Student: What is the target, and which part of it is the site?

Tutor: It is nucleoid-associated protein GIX03_14725 from a Vulcanimicrobiota bacterium, or possibly one domain of it. The site combines a glycine-containing loop with an acidic, largely helical surface that also exposes leucine and valine.

Student: The target sequence is: MNQAQMMAQMKKMQAEMARAQDELAATIVSGSAGGNAVTVEMTCDNRVKAVKLAKEAIDPDDAETLEDLLVVAINDAATKAQEASSRRMSSLTGGMRIPGLT

The starting design, an 82-residue minibinder, is: SEEEIREIKENIIGRIMMLYMQKLSKELKKAGKKLPFREVLIEVEKKIREFLKAGEKTVEEIIEILKKDLEAIYEKILASPN

How do they meet?

Tutor: All structures and outcomes here come from computation, not experiment. The binder's first helix runs from the target's G34–A37 loop past E56, D59 and T65. Its second helix covers the target's D68, V71 and V72.

Student: Do the binder edits R to I at position 15 and M to W at position 18 weaken its hold?

Tutor: Yes, the predicted hold is far weaker, and the start remains the running best. In the first helix, R15 hydrogen-bonds to the target's loop backbone and pairs with its E56, while M18 rests on its G34 and L69. The mutant has no reliable placement, so neither edit can be singled out.

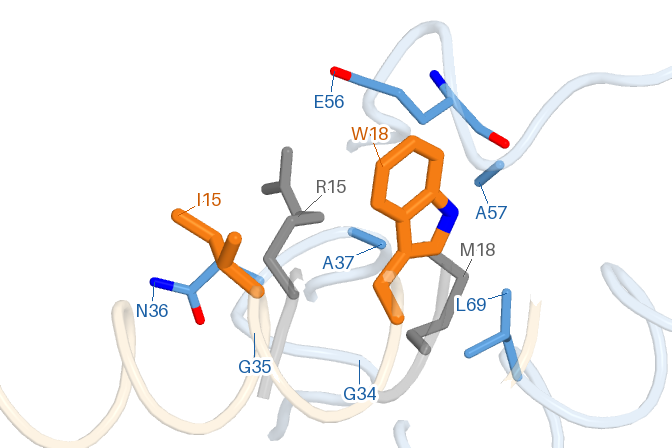
R to I at 15 and M to W at 18, laid onto the earlier pose near G34–A37, E56 and L69, with old side chains gray, new ones orange and target residues blue. Here and below, any dashes link polar atoms that lie close in one sampled model; the text follows the consensus of the predictions, so the two can differ.

Student: How does Q to R at position 22 affect the bound state?

Tutor: It is predicted to be stabilised, making this mutant the running best. Like glutamine, arginine bonds to the target's E56 backbone and lies against T65. Its charge plausibly suits the acidic surroundings, and the binder's K29 gains a salt bridge to the target's E64.

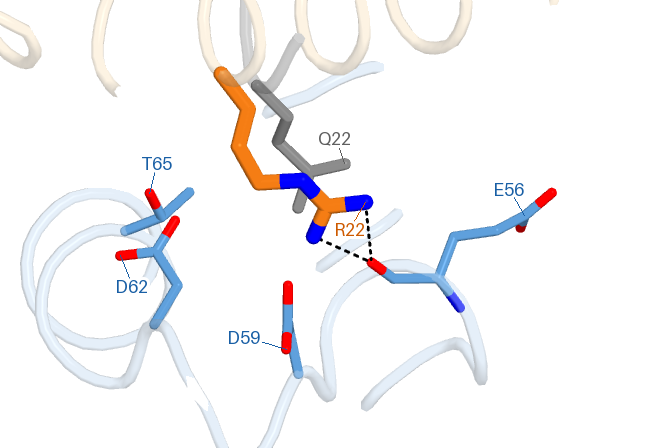
Q to R at 22, with target E56, D59, D62 and T65.

Student: Are R to T at position 15 and M to L at position 18 favourable for binding?

Tutor: Strongly unfavourable, by prediction. Leucine keeps methionine's contacts, but threonine only grazes the target's loop, giving up arginine's hydrogen bonds and salt bridge. That may matter, though the edits are not separated.

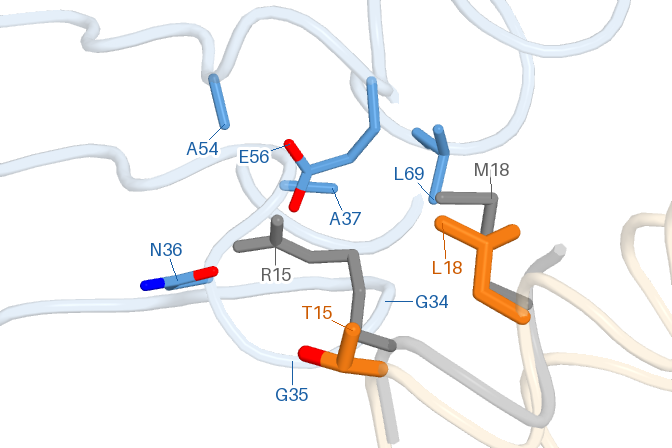
R to T at 15 and M to L at 18, with target G34–A37, E56 and L69.

Student: Do R to Y at position 15, F to L at position 37 and R to M at position 38 loosen the hold?

Tutor: Yes, greatly, in the prediction, and no dependable pose emerges. Besides R15, the mutant replaces two second-helix contacts: F37 against the target's T65 and D68, and R38 salt-bridged to D68. Any of these edits could be responsible.

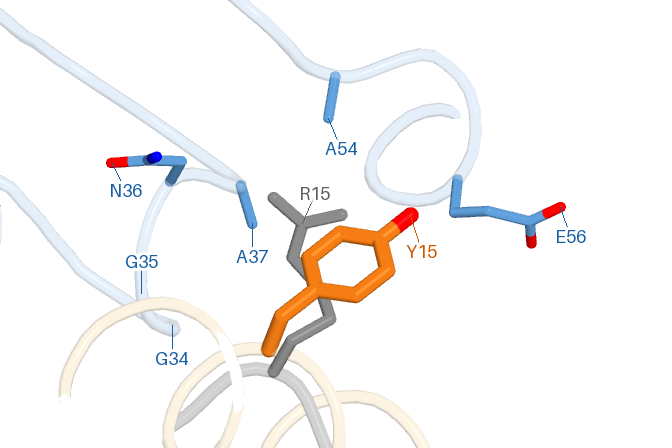
R to Y at 15, with target G34–A37 and E56.

Student: What do R to I at position 15 and K to E at position 34 do to the bound state?

Tutor: The modelled complex is stabilised, and both edits enter the running best. I15 leaves the target's loop and simply rests on E56, while the binder's N11 picks up the N36 backbone. In the binder's own loop, E34 turns a salt bridge with the target's E64 into a like-charge approach. The contacts do not readily explain the gain.

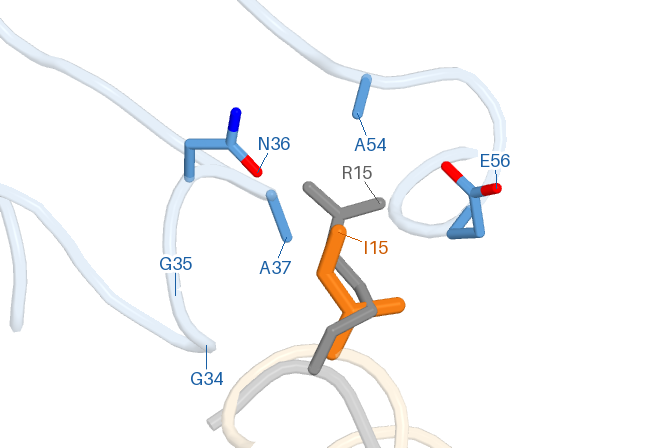
R to I at 15, with target G34–A37 and E56.

Student: Is R to Q at position 38 favourable or unfavourable?

Tutor: Neither; it is predicted to be about neutral, so R38 stays. Glutamine swaps the salt bridge to the target's D68 for a hydrogen bond and still covers V71 and V72, suggesting the charge is dispensable.

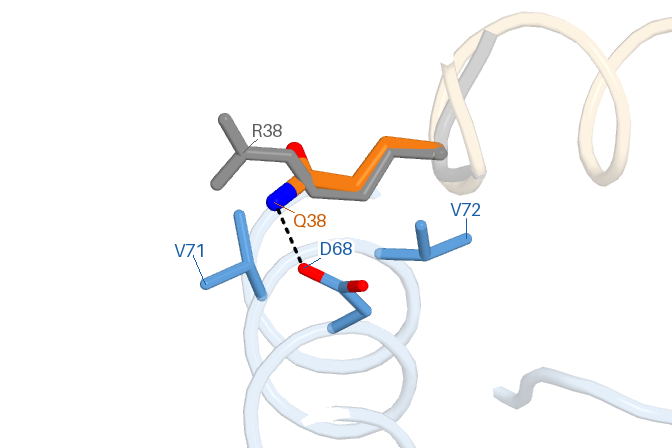
R to Q at 38, with target D68, V71 and V72.

Student: Do I to R at position 15 and R to Q at position 38 reduce the hold?

Tutor: No, the expected hold is about the same, and the running best stands. Q38 behaves as before. R15 recovers its bonds to the target's loop and E56, but the binder's N11 lets go of N36, so the two arrangements may be an even trade.

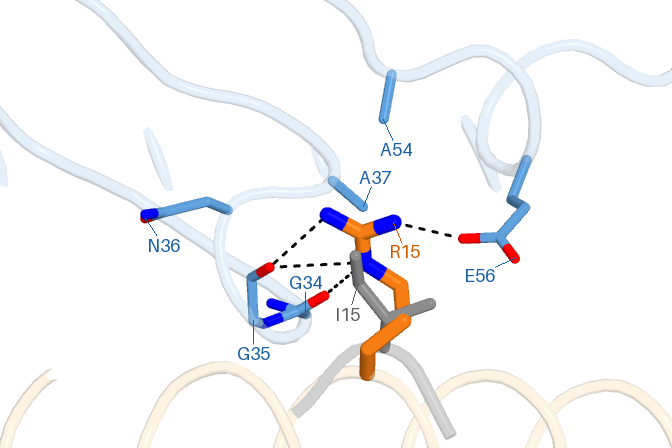
I to R at 15, with target G34–A37 and E56.

Student: How would you characterise the impact of K to N at position 29?

Tutor: The bound state is predicted to be destabilised. Lysine forms a salt bridge with the target's E64, whereas the shorter, neutral asparagine finds no lasting partner.

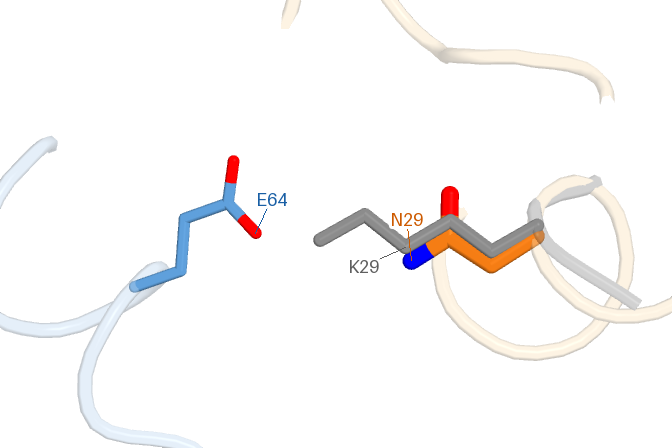
K to N at 29, with target E64.

Student: Does R to N at position 22 favour binding?

Tutor: No, the prediction is strongly unfavourable. Asparagine hydrogen-bonds to the target's D62 and T65 but misses the E56 backbone, which both glutamine and arginine reach. Length therefore seems important.

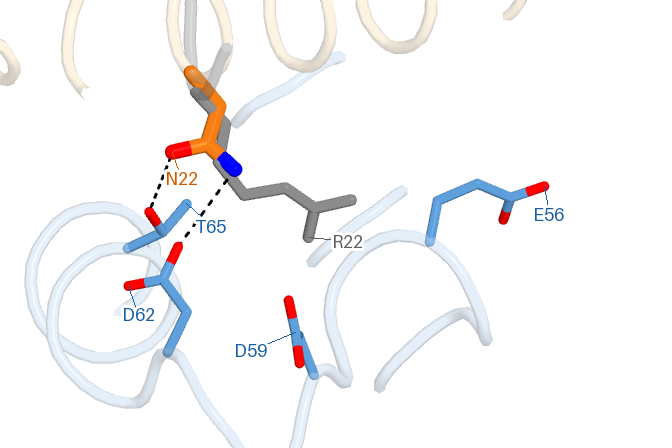
R to N at 22, with target E56, D59, D62 and T65.

Student: Does I to L at position 15 weaken the hold?

Tutor: No, the computed hold is much the same, and I15 stays. The similarly sized leucine also rests on the target's E56. The binder's N11 loses its hydrogen bond and M18 its E56 contact, at little apparent cost.

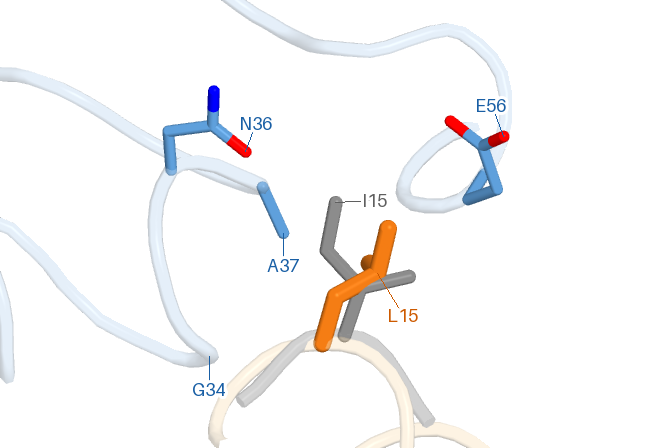
I to L at 15, with target G34, N36, A37 and E56.

Student: How does the bound state respond to K to E at position 9, I to R at position 15 and L to I at position 19?

Tutor: It is greatly destabilised in the prediction. Position 9 has no stable contact either way. R15 now only leans on the target's E56, without its earlier bonds, and I19 loses leucine's contact with E56. Altered packing there may contribute, but no edit is isolated.

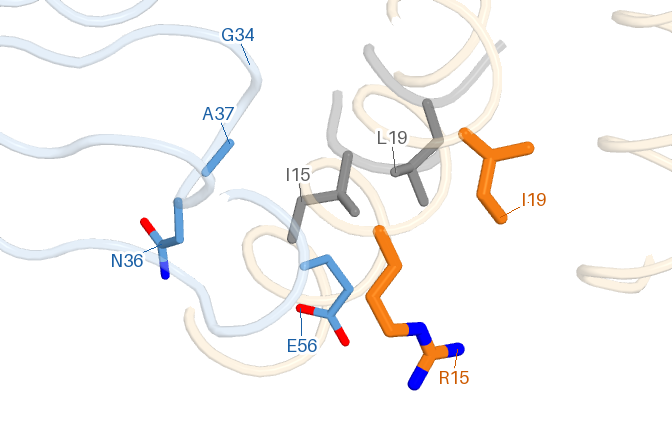
I to R at 15 and L to I at 19, with target G34, N36, A37 and E56.

Student: State whether K to L at position 26 is favourable for binding.

Tutor: Unfavourable, as modelled. Lysine pairs with the target's D59 and lies against D62. Leucine merely brushes D62, and its hydrocarbon is probably a poor match for two carboxylates.

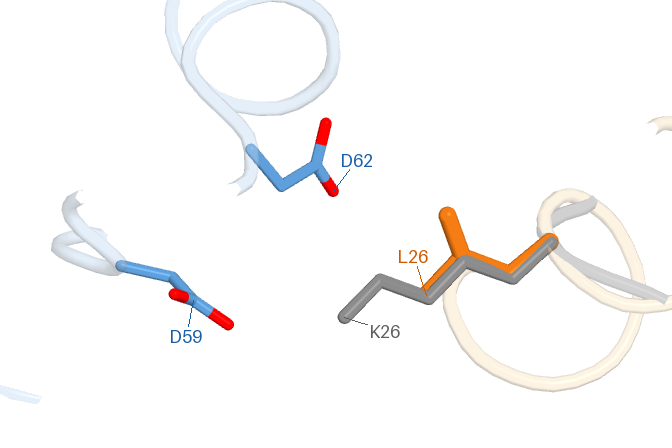
K to L at 26, with target D59 and D62.

Student: Do G to T at position 14, M to W at position 18 and K to N at position 26 reduce the hold?

Tutor: Yes, the predicted hold drops sharply, with no trustworthy pose. The mutant adds bulk at 14 and 18, both beside the target's G34, and removes the charge that pairs with its D59. Crowding and lost attraction could both contribute.

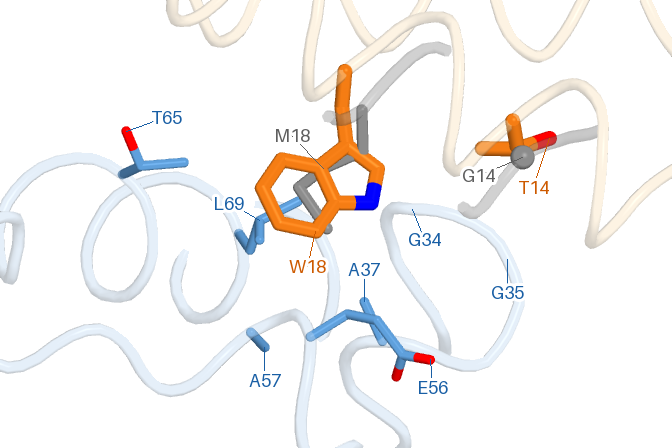
M to W at 18 and G to T at 14, with target G34, G35, E56 and L69.

Student: What is the impact of G to Y at position 14 on the bound state?

Tutor: It is predicted to be severely destabilised, and the binder's placement becomes uncertain. Glycine just skims the target's G34 and G35, so there is probably no room for a ring.

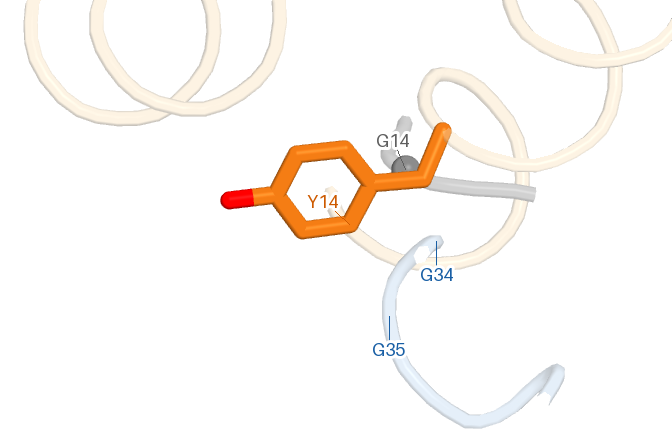
G to Y at 14, with target G34 and G35.

Student: Are M to R at position 18, R to I at position 22 and E to R at position 34 favourable?

Tutor: Strongly unfavourable, by computation, with no settled pose. R18 brings charge to a position facing the target's L69, and isoleucine's side chain cannot bond to the E56 backbone. Either might outweigh any benefit from a positive charge near the target's E64.

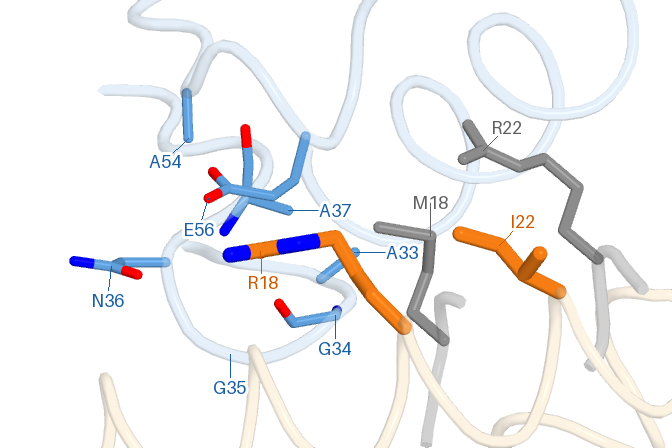
M to R at 18 and R to I at 22, laid onto the earlier pose near target A33–A37 and E56.

Student: Do E to D at position 10, E to K at position 34 and F to N at position 37 loosen the hold?

Tutor: Yes, the expected hold is far weaker, and no convincing pose appears. E10 hardly meets the target's G35, and K34 occurs in earlier designs that dock. Losing the F37 ring from the target's T65 and D68 is thus the likeliest cause, though unproven.

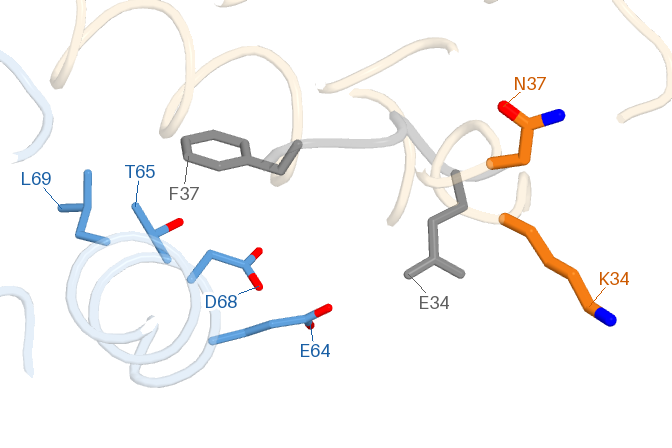
F to N at 37 and E to K at 34, laid onto the earlier pose near target E64, T65, D68 and L69.

Student: How do I to K at position 16, M to F at position 18 and S to R at position 25 affect the bound state?

Tutor: It is predicted to be stabilised, and this mutant becomes the running best. Position 16 stays clear of the target. F18 keeps methionine's contacts and adds the target's A37 and T65. Where serine had no steady partner, R25 forms salt bridges with the target's E64 and D68 and a hydrogen bond to T65. Both plausibly help, but their shares are unknown.

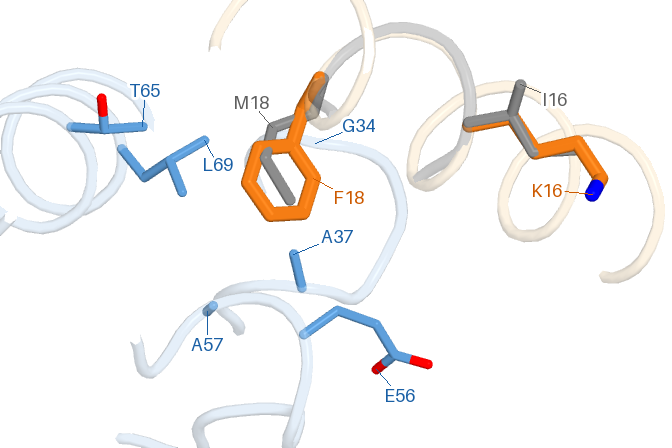
M to F at 18 and I to K at 16, with target G34, A37, E56, T65 and L69.

Student: Which design is best overall?

Tutor: That last mutant, predicted to bind far better than the start, with a confidently modelled interface. It carries the new residues I15, K16, F18, R22, R25 and E34.

Its sequence is: SEEEIREIKENIIGIKMFLYMRKLRKELKKAGKELPFREVLIEVEKKIREFLKAGEKTVEEIIEILKKDLEAIYEKILASPN

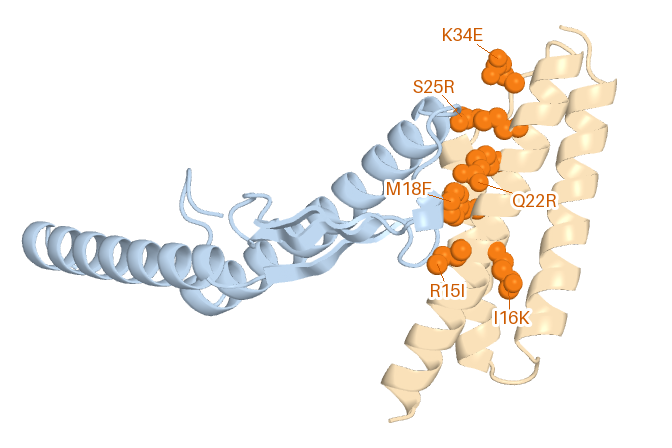
The final complex, target pale blue and binder pale orange, with side chains that differ from the start as orange spheres.

Student: What does this target want from a binder?

Tutor: The predictions favor long, positive side chains at binder positions 22, 25, 26 and 29, facing the target's acidic stretch from E56 to D68. They favor hydrophobic packing from F18 against the target's loop and L69, L19 against E56, and F37 against T65 and D68, with the unvaried L41 and I42 covering V72. Position 15 can take isoleucine, leucine or arginine, and 38 arginine or glutamine.

They argue against bulk at 14, asparagine at 22 or 29, and leucine at 26. Tryptophan at 18 and replacements for L19 or F37 also look risky, though these appear only alongside other edits.